Reading a minibinder's interface with cytochrome b5

Our starting design is an 82-residue helical minibinder, and its target is cytochrome b5, a small heme-binding electron carrier.

Target: MASENSTVDTAYTKFYTREEVAKHNNNTDLWFIIHNKVYNVTEFTTKYHPGGEEVLLEQGGQDCTEVFEDIGHSSDARELMEKFKIGE

Starting binder: SSAEEEEEARVERIHMRTLRKVNRLWQLVKSRRLKRRLRYMAKVMIMADIFGDVEELRKMIRRGRRLVREVADYLGIEDDDQ

This is the structural model for those sequences.
């Protein structure tokens, strides 16, 4: 039951532990935590090459809420975030 | 619009150049306090690039350039504005 039905996310939400998320910290598999939600930002690893990739990877698998709040945000930013959201 | 897209591209190029300067200075400074400020600024700039709009980018460019100038003055080197 759990292996078949629990892998289908009918509410668009899957739950991850912070320890599990922390493993997604490389240039082929990169996740952020913002406000207890998990975002797949892997596609951005090539954008900052060179000169920024290491900073991006340093945040990989980590809680980035403070940094996210520091930039401010708009309603457009919230919609953009949903595009990358993969769980909680 | 095409003009709006061109402006956003210009802002993005300036943002990336500023980010590279922040990261270069991070490698040069030995002060732990300045290294933390530079790294934090880099993290904020990347976050804005991923999730922010052009206005957030302009704000981060201003903050980043201010920090770059401050650190360059501390190190006694000229801030190359290009």
């Amino acid at each position: 039951m759990a292996s078949e039905n629990s892998t289908v996310d009918t509410a668009y939400t899957k739950f991850y532990t912070r320890e599990e998320v922390a493993k997604h910290n490389n240039n082929t598999d990169l996740w952020f935590i913002i406000h207890n939600k998990v975002y797949n930002v892997t596609e951005f690893t090539t954008k900052y090459h060179p000169g920024g990739e290491e900073v991006l990877l340093e945040q990989g698998g980590q809680d980035c809420t403070e940094v996210f709040e520091d930039i401010g945000h708009s309603s457009d930013a919230r919609e953009l975030m949903e595009k990358f959201k993969i769980g909680e | 619009s095409s003009a709006e897209e061109e402006e956003e591209a210009r802002v993005e190029r300036i943002h990336m150049r500023t980010l590279r300067k922040v990261n270069r200075l991070w490698q040069l400074v030995k002060s732990r306090r300045l290294k933390r400020r530079l790294r934090y600024m880099a993290k904020v700039m990347i976050m804005a690039d991923i999730f922010g709009d052009v206005e957030e980018l302009r704000k981060m460019i201003r903050r980043g350039r201010r920090l770059v100038r401050e650190v360059a003055d501390y190190l006694g080197i000229e801030d190359d504005d290009q």

The binder's second helix makes most of the contacts, setting I46, M47, I50 and F51 against a largely hydrophobic target surface. The first and third helices flank it, and salt bridges reach target K47, E58 and D70. Every structure and outcome here is computed, with the predicted interface as the basis for comparison; nothing is measured. Substitutions are always in the binder, and the starting design is our first lead.

1. Binder I50 rests against target F44. Does I50T weaken the interaction? Result: No, predicted binding is essentially unaffected, and the lead stays. Threonine still meets F44, perhaps because its branched shape and methyl group preserve enough of the fit.

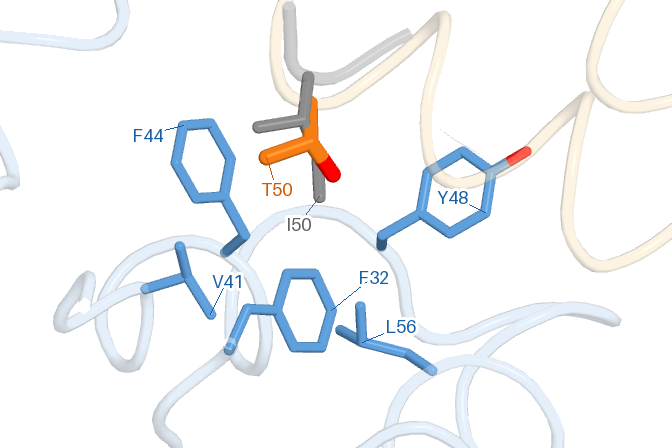
I50T near target F32, V41 and F44, with the old side chain gray, the new one orange and target residues blue. In every panel, a dashed line is a polar contact in that particular model; the description keeps to bonds found in a majority of the models.

2. Binder E12 pairs with target K47, N23 hydrogen-bonds to target G51's backbone, K43 pairs with target E58, and F51 contacts target I34, F68 and M81. Is it correct that E12K/N23Q/K43I/F51M outperforms the current lead? Result: Incorrect; it is predicted to do far worse, with no reliable placement. Disrupting salt bridges while removing an aromatic ring may be too much, but we cannot apportion blame.

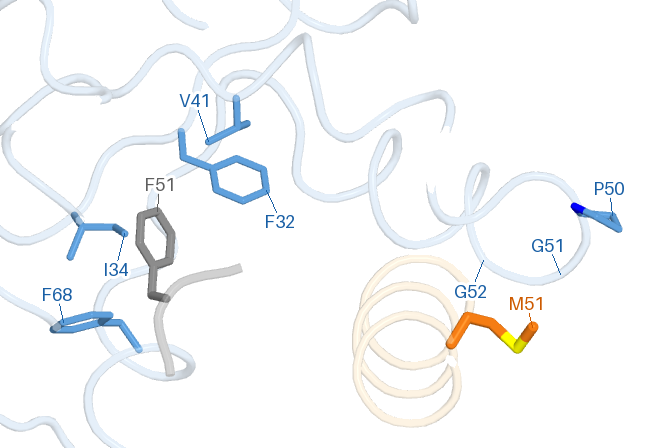
F51M, laid onto the earlier design's pose, near target F32, I34 and F68.

3. Binder D49 forms a salt bridge with target K47 and a hydrogen bond with target Y48. Would switching to D49N improve the design? Result: No, it is a lateral move in the predictions, and we pass over it. Asparagine keeps the Y48 bond without the bridge, suggesting that the charge is dispensable.

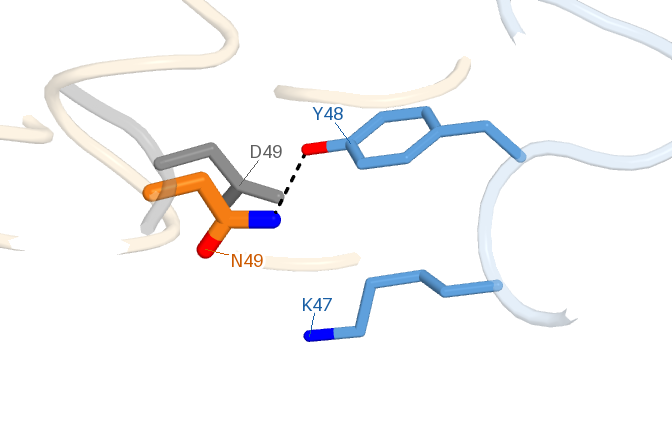
D49N beside target K47 and Y48.

4. Binder N23 bonds to target G51's backbone, while M47 nestles among target F32, C64, V67, F68 and I71. Is binding impaired by N23D/M47E? Result: Yes, predicted binding is impaired, and the pose becomes uncertain. Burying glutamate among hydrophobic groups is a plausible cost, though N23D may contribute.

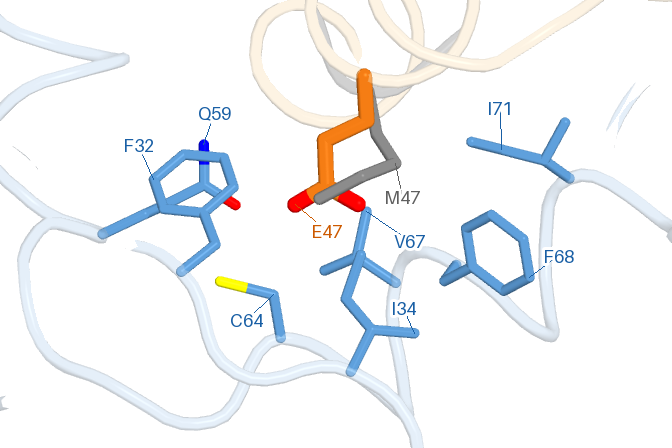
M47E among target F32, C64, V67 and F68.

5. Binder Y40 and R63 both engage target D70, I46 contacts target Y48, V55 and L56, and D49 holds target K47 and Y48. If Y40F/I46V/D49S/R63L were built, would it beat the current lead? Result: Probably not; it is expected to fall short, and no dependable pose emerges. Removing both polar partners of D70 could matter, as could shortening I46.

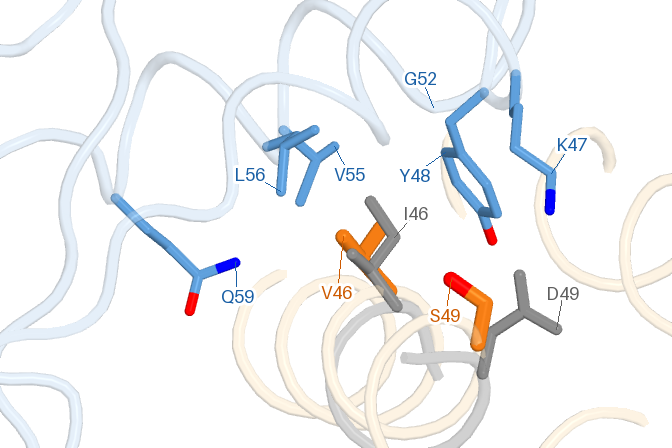
I46V and D49S near target K47, Y48, V55 and L56.

6. Binder N23 and D49 bond to target G51 and Y48 respectively, while Q27 and L57 lack steady contacts. Does N23L/Q27K/D49E/L57M weaken the interaction? Result: Yes, the prediction is weaker, without a trustworthy pose. Leucine's side chain cannot hydrogen-bond and glutamate reaches farther than aspartate, but the cause remains unresolved.

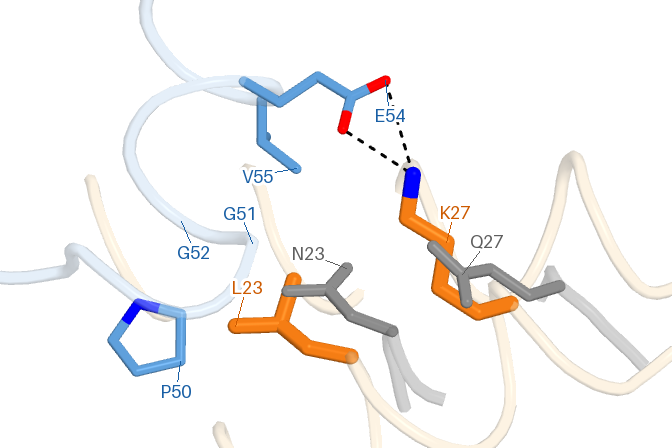
N23L and Q27K near target G51, E54 and V55.

7. Binder I50 touches target F44, and R63 pairs with target D70. Can we say that I50T/R63L outperforms the current lead? Result: No; it underperforms in the model, and its placement is uncertain. Since I50T alone is tolerated, suspicion falls on losing the arginine's salt bridge, by itself or in combination.

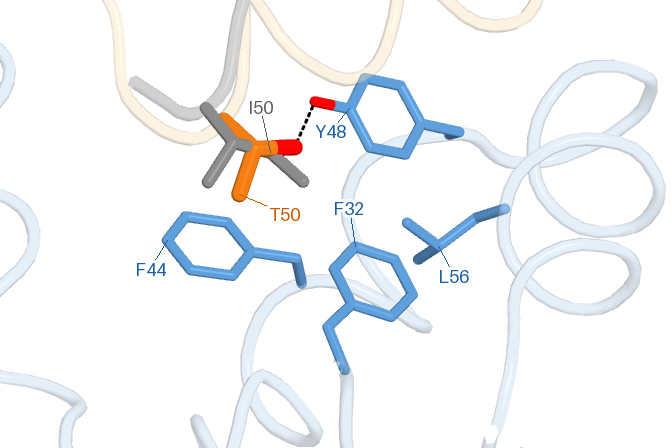
I50T near target F32, F44, Y48 and L56.

8. Binder L19 only grazes target Y48, and M60 leans on target I71. Would adopting L19F/M60A improve the design? Result: Yes, a predicted improvement, and it becomes the current lead. F19 lies against target Y48 and G52, A60 still meets I71, and binder H15 gains a hydrogen bond to Y48. The ring may fill spare space, although neither substitution is tested alone.

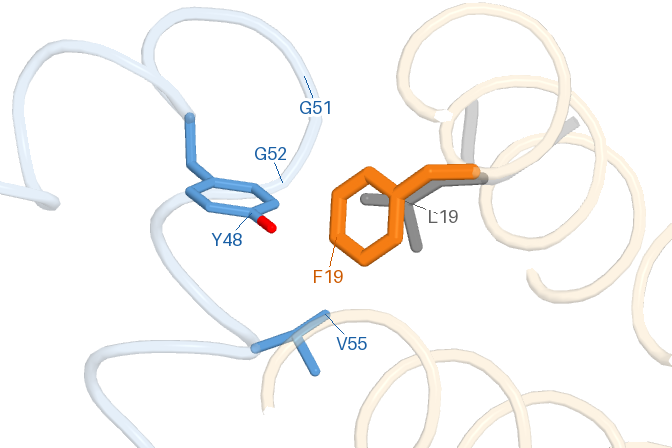
L19F beside target Y48, G51, G52 and V55.

9. Binder M47 now contacts target F32, C64, V67 and F68. Is binding impaired by M47F? Result: Yes, it is impaired in the prediction. Phenylalanine also reaches target I34 and Q59, but binder V44 loses target V67. A rigid ring may fit this pocket less comfortably than flexible methionine, despite touching more of it.

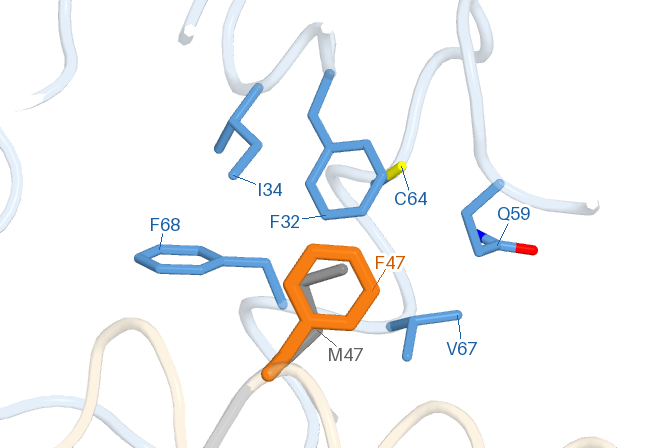
M47F among target F32, I34, Q59, V67 and F68.

10. Binder R39 and K43 pair with target E58, V44 contacts target V67, D70 and I71, and R63 bonds to D70. Would R39K/K43R/V44G/R63F, once built, beat the current lead? Result: Probably not; it is computed to fall short. K39 keeps its E58 bridge, R43 instead bonds to target Q59, and G44 and F63 scarcely reach the target. Lost packing and salt bridges probably share the cost, and glycine may loosen the helix.

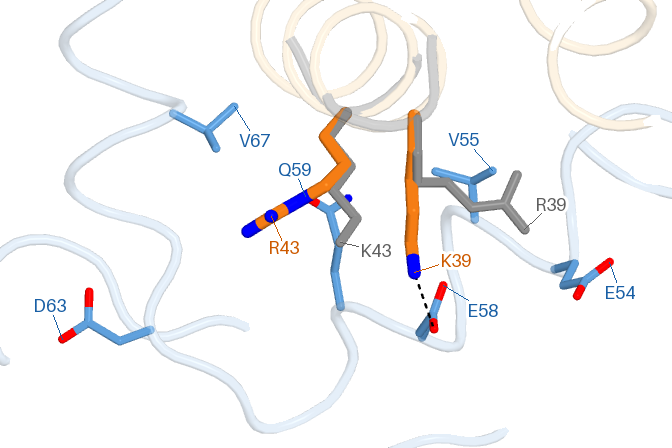
K43R and R39K near target V55, E58, Q59 and V67.

11. Binder Y40 lies against target V67 and D70, hydrogen-bonding to the latter. Does Y40W weaken the interaction? Result: No, the modelled interaction tightens, and this becomes the current lead. Tryptophan keeps those contacts and adds target E66. Its larger ring system probably covers more surface while still offering a hydrogen-bond donor.

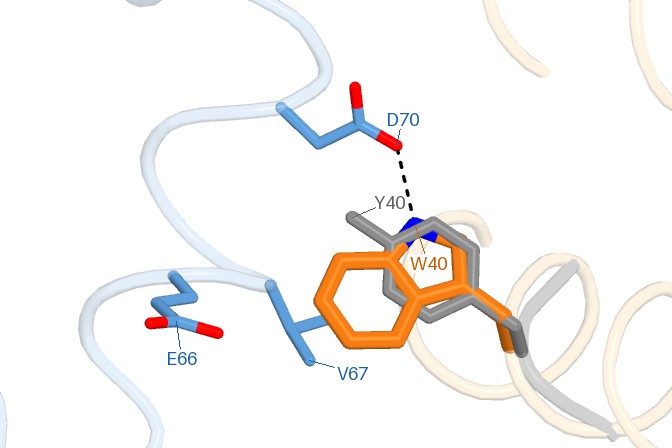
Y40W beside target E66, V67 and D70.

12. Binder V44 sits against target V67, D70 and I71. Is it correct that V44K outperforms the current lead? Result: Incorrect; it is predicted to underperform. Lysine gains a salt bridge with D70, but binder R63 loses its own, and binder K43 and K59 give up packing contacts. The long, charged side chain seems to displace its neighbours.

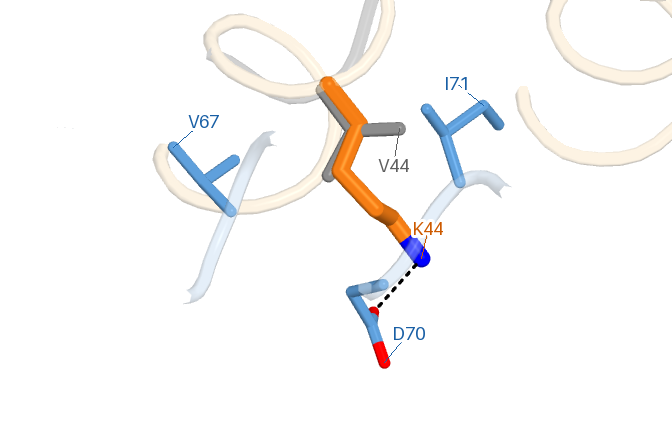
V44K against target V67, D70 and I71.

13. Binder E56 now hydrogen-bonds to target H73 and S74. Would switching to E56D improve the design? Result: No, the computed change is lateral, so the lead stays. Aspartate still bonds to H73 and the S74 backbone, and binder K59 gains a bond to target G72's backbone, while binder E12 loses target K47. These shifts may cancel.

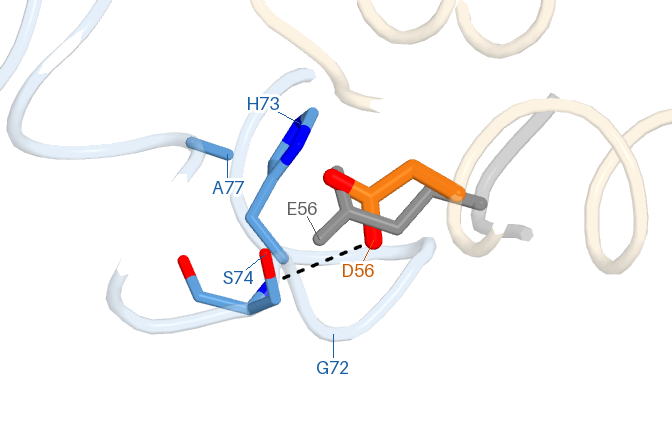
D56, from E56D, near target G72, H73 and S74.

14. Binder E56 again starts out bonded to target H73 and S74. Is binding impaired by E56T? Result: Not at all; predicted binding is enhanced, giving us a new lead. Threonine trades those bonds for packing against target I71 and H73. Binder K59 bonds to target G72, but it does so with aspartate too, so the advantage more likely comes from a compact, uncharged side chain.

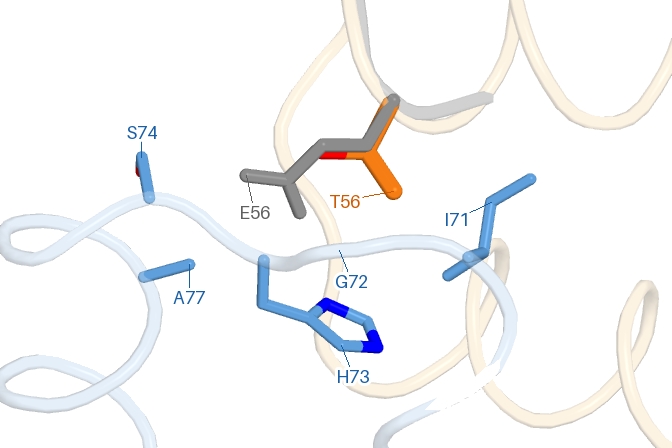
E56T near target I71, H73 and S74.

15. Binder D49 engages target K47 and Y48, while E8, Q27 and D73 have no steady partners. If E8A/Q27R/D49G/D73R were built, would it beat the current lead? Result: Most likely, yes, by the prediction, and we carry it forward. G49 hydrogen-bonds to K47 through its backbone, R27 brushes target E54, and A8 and R73 make no lasting contact. A more positive binder may suit this acidic target, but no single substitution earns the credit.

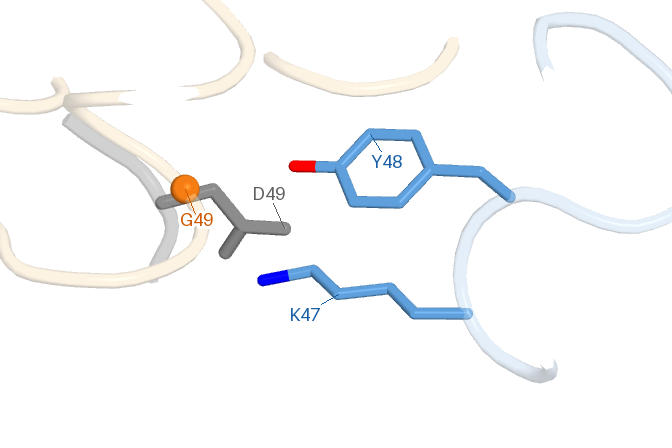
D49G beside target K47 and Y48.

16. Binder K59 bonds to the backbone of target I71 and G72, and A60 just grazes I71. Does K59R/A60V weaken the interaction? Result: Yes, the predicted weakening is large. R59 keeps only the G72 bond, V60 adds no real contact, and binder T56 and R63 lose their packing on I71. The bulkier pair may disturb the third helix's seating, though the contacts hardly explain so large a drop.

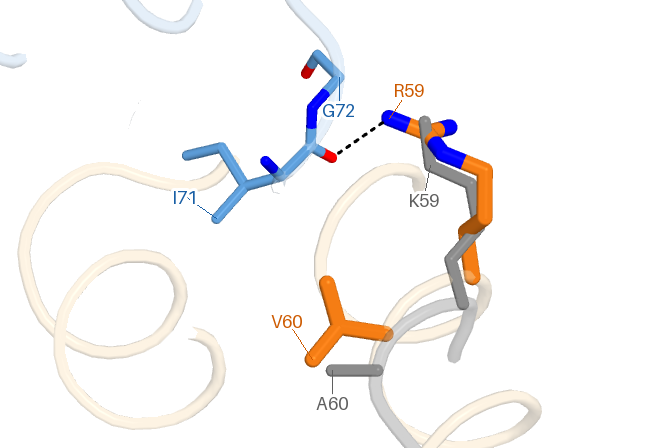
K59R and A60V near target I71 and G72.

17. Binder E78 lies in a loop with no steady target contact. Can we say that E78P outperforms the current lead? Result: No; predicted performance is on par, and the lead stays. Proline also sits away from the interface, which probably explains the indifference.

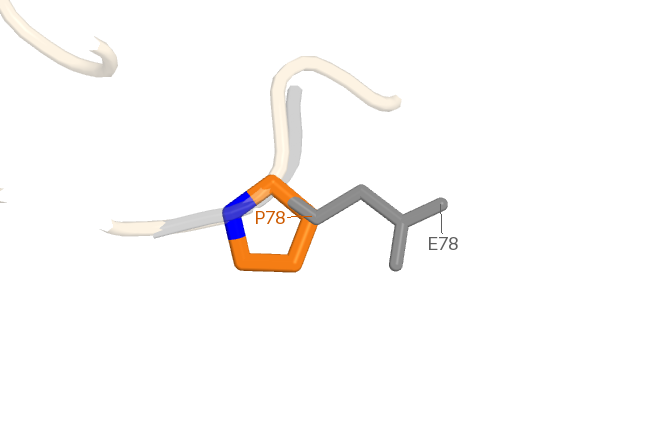
E78P, with no target residue close enough to draw.

The best design overall is candidate 15, carrying E8A/L19F/Q27R/Y40W/D49G/E56T/M60A/D73R. Its modelled interface is confident, and it is predicted to bind far better than the start.

Final binder: SSAEEEEAARVERIHMRTFRKVNRLWRLVKSRRLKRRLRWMAKVMIMAGIFGDVETLRKAIRRGRRLVREVARYLGIEDDDQ

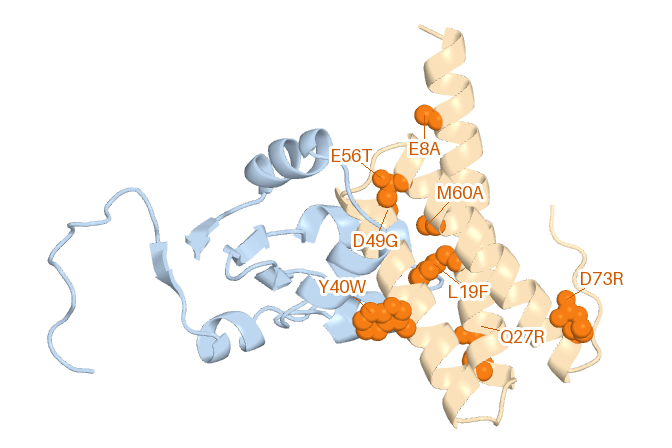
The whole final complex, with the target pale blue, the binder pale orange and side chains that differ from the start as orange spheres.

What does this target want? The predictions favor a hydrophobic centre built from binder V44, I46, M47, I50 and F51, with flexible methionine at 47, although position 50 tolerates threonine. Around it they favor tryptophan at 40 over target E66, V67 and D70, and compact, neutral threonine at 56 against target I71 and H73. Phenylalanine at 19, alanine at 60 and glycine at 49 belong to favored combinations.

At the rim, the favored design pairs binder E12 with target K47, R39 with target E58 and R63 with target D70, while binder K59 bonds to the target backbone. The predictions discourage a ring at 47, lysine at 44 and enlarging 59 and 60 together. With less certainty, they also argue against a charge at 47 and against replacing R63 with a hydrophobic residue.